The target is a MarR family winged helix-turn-helix transcriptional regulator from Microbacterium sp.: MKMDAATVTATDETAIRFTLVVERLVRHLRAVASADGMSTTASSVLARLRDSGPQRITVLARSEGVSQPALTQLADRLVTEGYAVRVSSPDDGRVVLVDVTAHGLAALEQRHHDRVARLDALVAGLGDDDRAALEAALPALERLVDIAAARK

The starting design is a 68-residue minibinder: SEEEEDEEEEAEALEGYENLKKMVAQYAEKEEKGELTPEEREEYEIYKERAERVARRLEEIRERMRRR

Modelled complex:
Amino acid sequence: MKMDAATVTATDETAIRFTLVVERLVRHLRAVASADGMSTTASSVLARLRDSGPQRITVLARSEGVSQPALTQLADRLVTEGYAVRVSSPDDGRVVLVDVTAHGLAALEQRHHDRVARLDALVAGLGDDDRAALEAALPALERLVDIAAARK
Amino acid sequence: SEEEEDEEEEAEALEGYENLKKMVAQYAEKEEKGELTPEEREEYEIYKERAERVARRLEEIRERMRRR
């Protein structure tokens, strides 16, 4: 914080406000996702299977940071709901993989679409000037996301 | 470390990709024999598309690892 007092104050206030706004908005959008009956972990598992293909329970549990029994219970629910399926590994028929079904892929897409629709409805409540300002900020926000992703 | 995380991500995507490729090959064999049901035809097209996407993701991971 070696900038002059006015510049430092404005920068700090912007960062504080930005953090608060982002956290509260994300919390609101996630509340919608919970209402559709699919947990955050369930959607994360299905998205991982979509993005990386069929996986073993042990791999999924490690990737999600949960115990193998917890992942097994989740996989059982996903299979019961038709979102996932257990298949034999093509390399070793004794090894069981979990994969996402077409129904599970559609459920992920619907969940994403519902979240987008909710945000769009909020944006529709803005006046024209605020809407334009938000739209103008999108490229900078996208760059922030890219910077955050590169630092992982 | 970033190197360890990239290696784990690459291994996960590679395993999934290899599984998808073999499943696609199994559907292709059924198609050649005229044994593919309409439902299996839909699954076959989905698995082909997914294999392409996971292959592209695997390439992206490997490119990131090469830049280190």

The site centers on a target helix that ends at Ser52 and runs into the Gly53–Arg56 loop, with Pro90, Asp91, Leu97 and Asp99 nearby. The binder's first helix follows that loop and reaches Pro90 and Asp91, while its second faces Asp51, Ser52 and Asp99. Every structure and binding effect described here is predicted by computation, not measured. Each candidate makes swaps in the template, the best binder so far, and is compared with it.

The first candidate has isoleucine in place of both Arg50 and Val54, and is predicted to be severely damaging. In the template, Arg50 forms a salt bridge with target Asp99 and a hydrogen bond to the backbone of target Leu49, while Val54 rests against target Ser52. Isoleucine cannot make those polar bonds and is bulkier than valine. The candidate has no reliable placement on the target, so either swap could be responsible. Neither is kept.

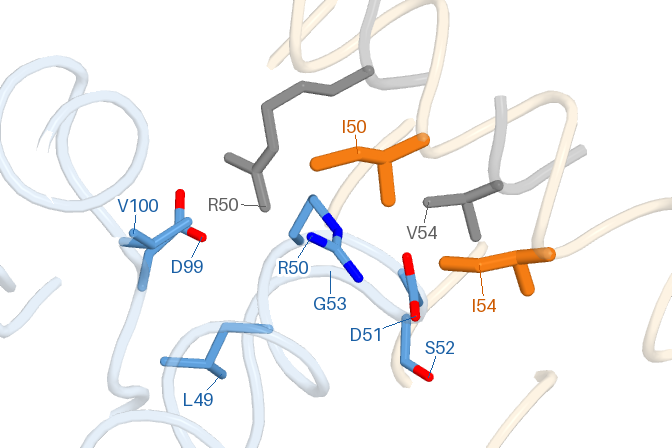
Isoleucine in place of binder Arg50 and Val54 near target Leu49, Ser52 and Asp99, with old side chains gray, new ones orange and target residues blue. Only one of the repeated predictions is pictured each time, with dashes for its possible hydrogen bonds; the text goes by what most predictions agree on, which may be fewer bonds.

Leucine in place of Glu8, together with lysine in place of Tyr47, is predicted to be advantageous. Tyr47 donates a hydrogen bond to target Asp99, whereas lysine forms a salt bridge, a plausible better match for that negative charge. Leu8 only grazes target Arg62, where Glu8 has no lasting contact. Binder Arg53 also gains a salt bridge with target Asp51. Both swaps enter the template.

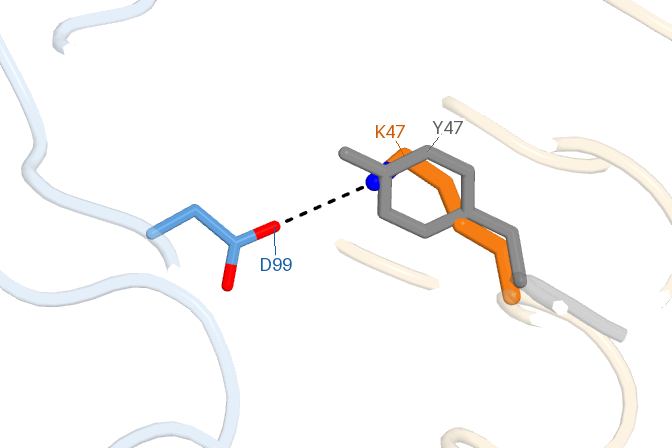
Lysine in place of binder Tyr47, beside target Asp99.

With leucine in place of Arg57 and methionine in place of Arg64, the predicted effect is negative. Leu57 still lies against target Asp51, but without a charge to complement it. Met64 gives up a faint contact with target Ala149. Binder Tyr17 gains a backbone hydrogen bond with target Ser52, while binder Arg68 loses its bond to the backbone of target Lys152. The template stays.

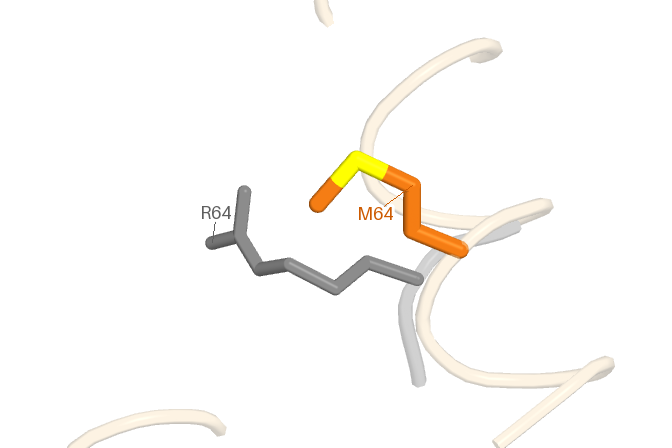
Methionine in place of binder Arg64, with the old binder laid onto the new pose and no target residue close enough to draw.

Glutamate in place of Leu8 and arginine in place of Glu52 are predicted to be tolerated, with little change either way. The light touch on target Arg62 disappears, and binder position 52 has no steady contact with either side chain. This suggests that the earlier gain owes more to Lys47 than to Leu8. The swaps are not adopted.

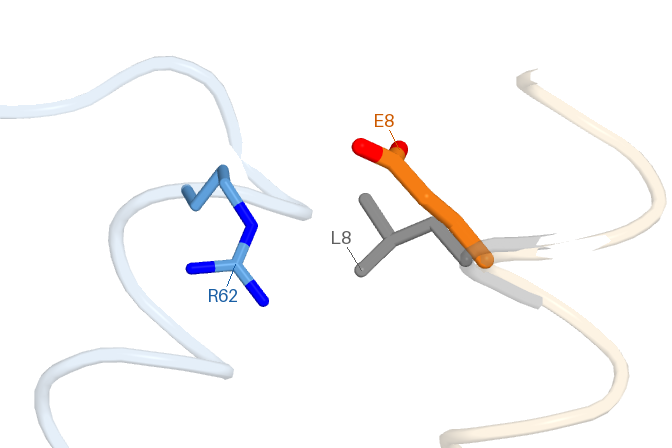
Glutamate in place of binder Leu8, near target Arg62.

Tryptophan in place of Gly16 and histidine in place of Val54 are predicted to destabilize the complex greatly. Gly16 skims the target from Ser52 to Gln55, and Val54 meets target Ser52. Rings at such close approaches may hold the helices off the surface, but the model settles on no clear arrangement that would show this. Both are dropped.

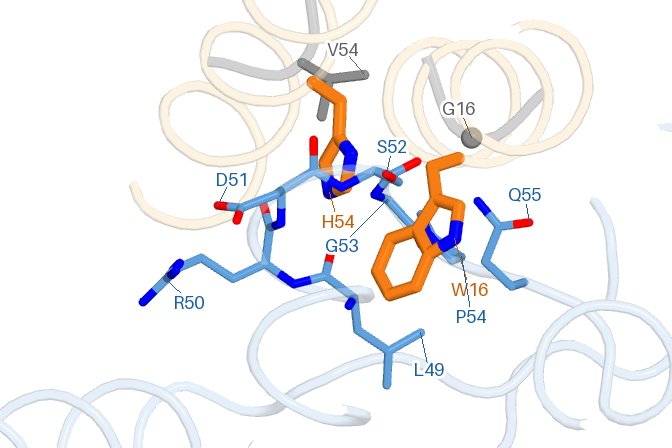
Tryptophan in place of binder Gly16 and histidine in place of Val54, laid onto the earlier pose beside target Leu49 through Gln55.

A candidate with phenylalanine in place of Glu12 and tryptophan in place of Arg50 is less likely to bind, by the model. Phe12 keeps the backbone bond to target Gln55 and lies against target Arg48, Val59 and Ser63, but loses the hydrogen bond to Ser63. Trp50 trades its predecessor's bonds to target Leu49 and Asp99 for contact with target Val100 and Arg50, including a backbone bond to the latter. Binder Asn19 also leaves target Pro90, and binder Arg53 leaves target Arg50. The new aromatic contacts apparently do not repay the losses, and the template stands.

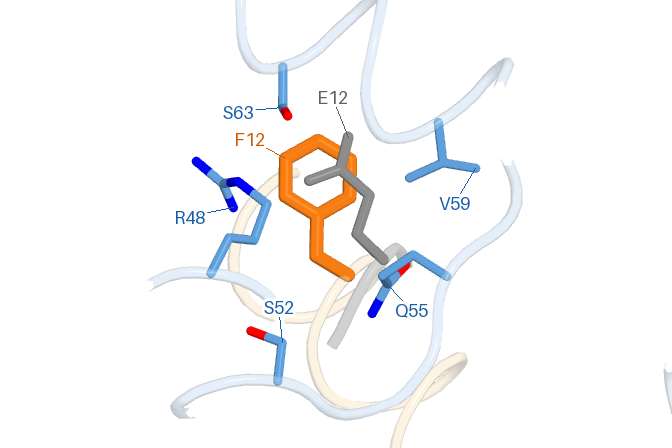
Phenylalanine in place of binder Glu12, among target Arg48, Gln55, Val59 and Ser63.

Isoleucine in place of Met23 and phenylalanine in place of Arg68 leave predicted binding about the same. Position 23 shifts from target Pro54 to Pro90, one nonpolar contact for another. Phe68 leans on target Ala150, replacing a bond to the backbone of target Lys152. Binder Asn19 and Arg53 lose the same contacts as in the previous candidate, so those seem dispensable. The template is unchanged.

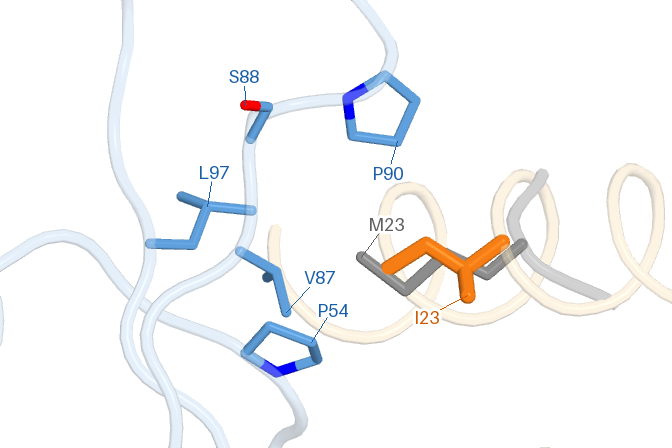
Isoleucine in place of binder Met23, near target Pro54, Val87 and Pro90.

For leucine in place of Lys22 and tyrosine in place of Val54, the predicted effect is strongly negative. Lys22 lies along target Pro90 and forms a salt bridge with target Asp91, which leucine cannot do. Tyrosine again adds bulk opposite target Ser52. No dependable complex emerges to separate these explanations, and neither swap is retained.

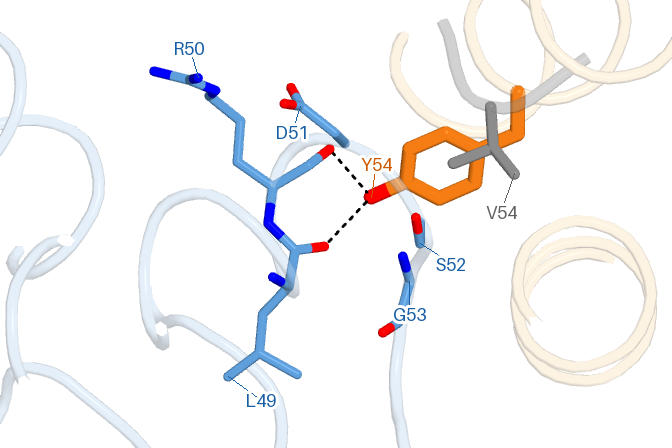
Tyrosine in place of binder Val54, beside target Leu49 through Gly53.

Phenylalanine in place of Arg50 and isoleucine in place of Arg57 make the binder far less likely to bind, by the model. The pair removes the positive charges facing target Asp99 and Asp51 and introduces stiffer side chains. Charge or shape could be at fault, but the binder's position is too uncertain to tell. The template stays.

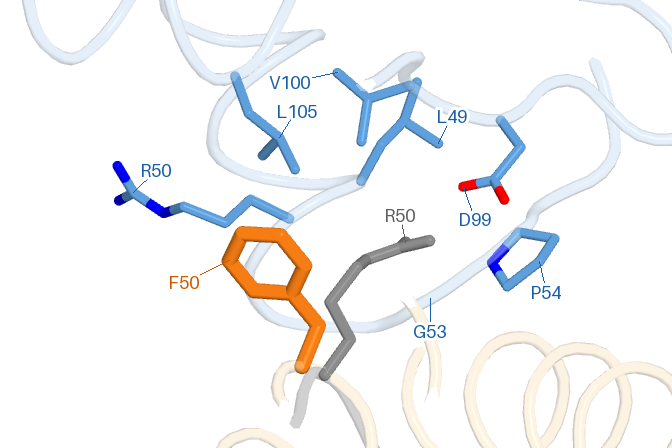
Phenylalanine in place of binder Arg50, laid onto the earlier pose near target Leu49, Asp99, Val100 and Leu105.

Leucine in place of Gly16 with methionine in place of Lys22 is predicted to be highly damaging. Leucine needs room beside the target's Gly53 loop that glycine does not, and methionine has no charge to offer target Asp91. Again there is no trustworthy docked structure, and neither swap can be blamed alone. Both are discarded.

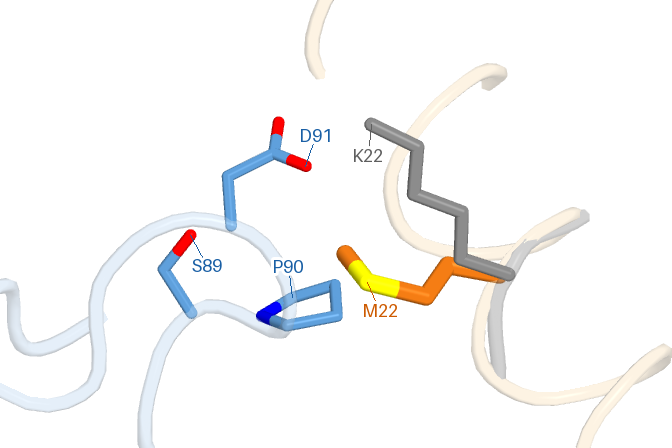
Methionine in place of binder Lys22, laid onto the earlier pose beside target Ser89, Pro90 and Asp91.

Alanine in place of Val54, on its own, is predicted to stabilize the complex. Alanine keeps the contact with target Ser52 and adds a backbone-to-backbone hydrogen bond with target Asp51, although binder Glu12 loses its bonds to target Gln55 and Ser63. The smaller side chain probably lets the helix sit closer, which fits the poor predictions for candidates with isoleucine, histidine or tyrosine here. Ala54 joins the template.

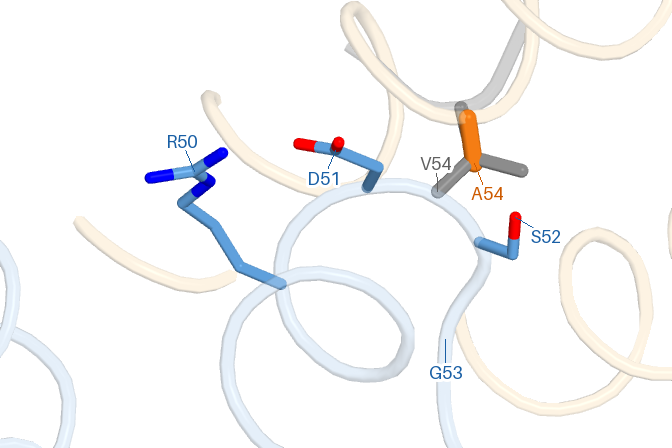
Alanine in place of binder Val54, beside target Arg50, Asp51, Ser52 and Gly53.

The predicted effect of alanine in place of Glu7 and arginine in place of Ile46 is positive. Position 7 stays clear of the target. Where Ile46 only brushes target Ala102 and Leu105, the longer arginine settles against Ala102, suggesting that reach helps. Binder Glu12 regains its bonds to target Gln55 and Ser63, while binder Ala54 loses its backbone bond and binder Asn19 leaves target Pro90. Both swaps carry forward.

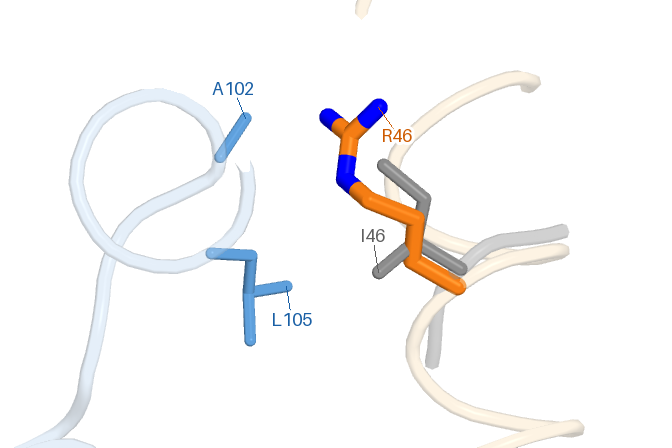
Arginine in place of binder Ile46, near target Ala102 and Leu105.

Tyrosine in place of Leu20 and tryptophan in place of Arg64 are predicted to destabilize the complex severely. In the template, Leu20 fits against target Gly53 and Pro54, and Arg64 lies along target Ala150 and Lys152 despite sharing the lysine's charge. A ring at position 20 might crowd the loop, but with no credible placement this remains a guess. Neither swap is kept.

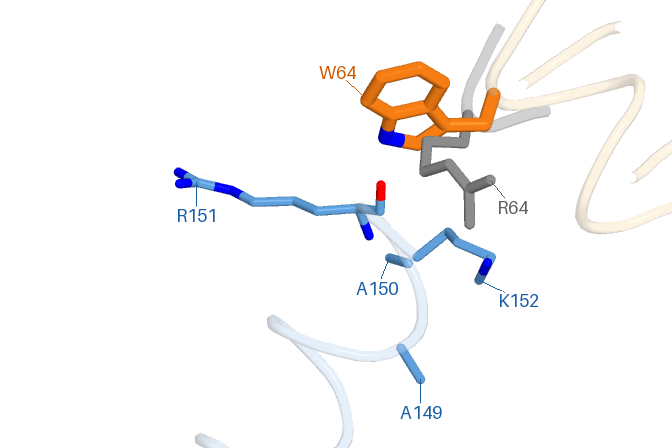
Tryptophan in place of binder Arg64, near target Ala149 through Lys152.

With valine in place of Asn19 and leucine in place of Arg50, the binder is more likely to bind, by the model. Val19 gives up a hydrogen bond to the backbone of target Pro54 but nestles among target Pro54, Pro90 and Leu97, a nonpolar patch suited to it. Leu50 exchanges the bonds to target Leu49 and Asp99 for contact with target Arg50 and Leu105. That salt bridge thus appears replaceable, perhaps because binder Lys47 also pairs with Asp99. Binder Met23 reaches target Val87 and binder Arg46 reaches target Leu105, while binder Glu12 and Tyr17 lose their bonds to target Ser63 and Ser52, respectively. The pair enters the template.

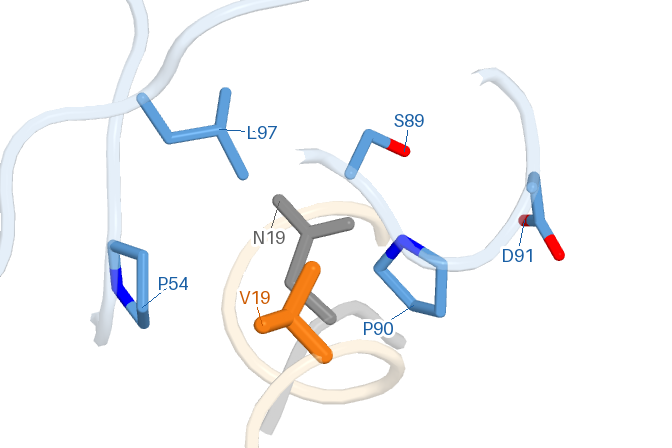
Valine in place of binder Asn19, among target Pro54, Pro90 and Leu97.

Lysine in place of Leu8 and glutamine in place of Arg46 are predicted to be very damaging. Lys8 brings a positive charge near target Arg62, a likely repulsion, while Gln46 preserves the contacts with target Ala102 and Leu105. Binder Val19 loses target Leu97, though binder Glu15 gains it, and binder Lys47 bonds to the backbone of target Val100. These shifts do not clearly explain so large a drop. The template stands.

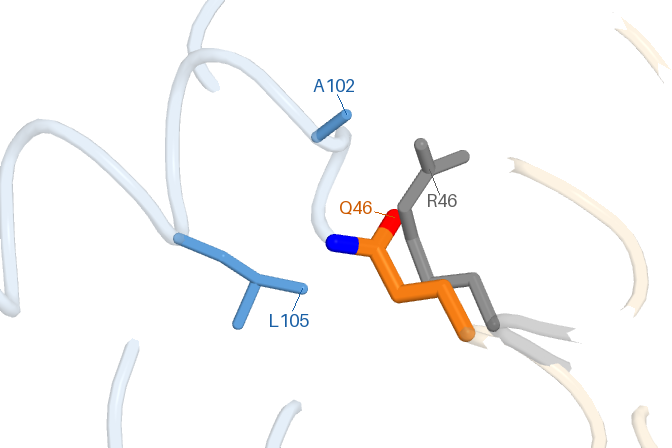
Glutamine in place of binder Arg46, near target Ala102 and Leu105.

Histidine in place of Tyr17 and phenylalanine in place of Val19 have a strongly negative predicted effect. Position 17 grazes target Ser52 as before. Phe19 keeps valine's contacts and spreads to target Val87 and Ser89, while binder Met23 loses Val87. The ring may displace its neighbor, though the contacts alone do not account for the size of the effect. Neither swap is adopted.

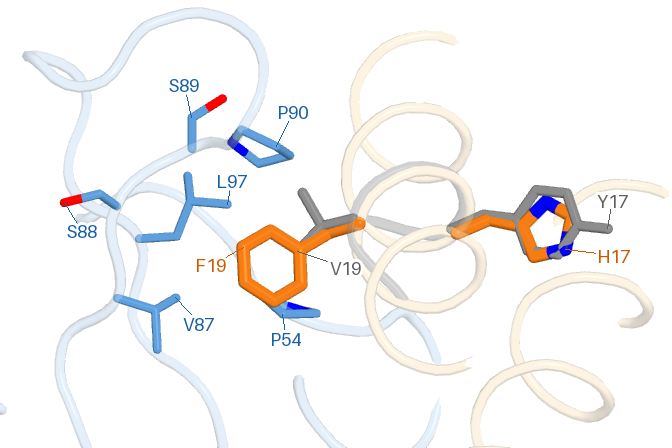
Phenylalanine in place of binder Val19 and histidine in place of Tyr17, with target Pro54, Val87, Ser89, Pro90 and Leu97.

The best design overall carries Ala7, Leu8, Val19, Arg46, Lys47, Leu50 and Ala54. It is far more likely to bind than the starting design, by the model, and its interface is predicted with confidence.

Its sequence is: SEEEEDALEEAEALEGYEVLKKMVAQYAEKEEKGELTPEEREEYERKKELAERAARRLEEIRERMRRR

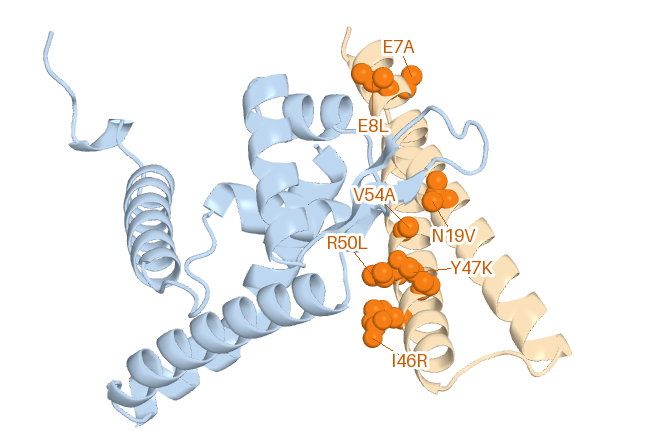
The whole final complex, with the target pale blue, the binder pale orange and side chains that differ from the start as orange spheres.

Against this target, the predictions favor a close fit of modest nonpolar side chains, bordered by complementary charges. On the binder's first helix, Val19, Leu20 and Met23 cover target Gly53, Pro54, Val87, Pro90 and Leu97, with Gly16 leaving room for the loop. Binder Glu12, Glu15 and Lys22 pair with target Arg62, Arg56 and Asp91, respectively. On the second helix, the predictions favor a long side chain at 46 and leucine at 50 toward target Leu105, with Lys47 and Arg53 facing target Asp99 and Asp51. They also favor a small residue at 54 against target Ser52, the only preference tested by a lone swap.

The predictions disfavor candidates that enlarge binder positions 16 or 54, put aromatic rings at 12, 19, 20 or 50, remove the charge at 22, replace Arg57 or Arg64, or set a positive charge at 8 beside target Arg62. Each of these warnings rests on paired swaps, so any one of them may reflect its partner.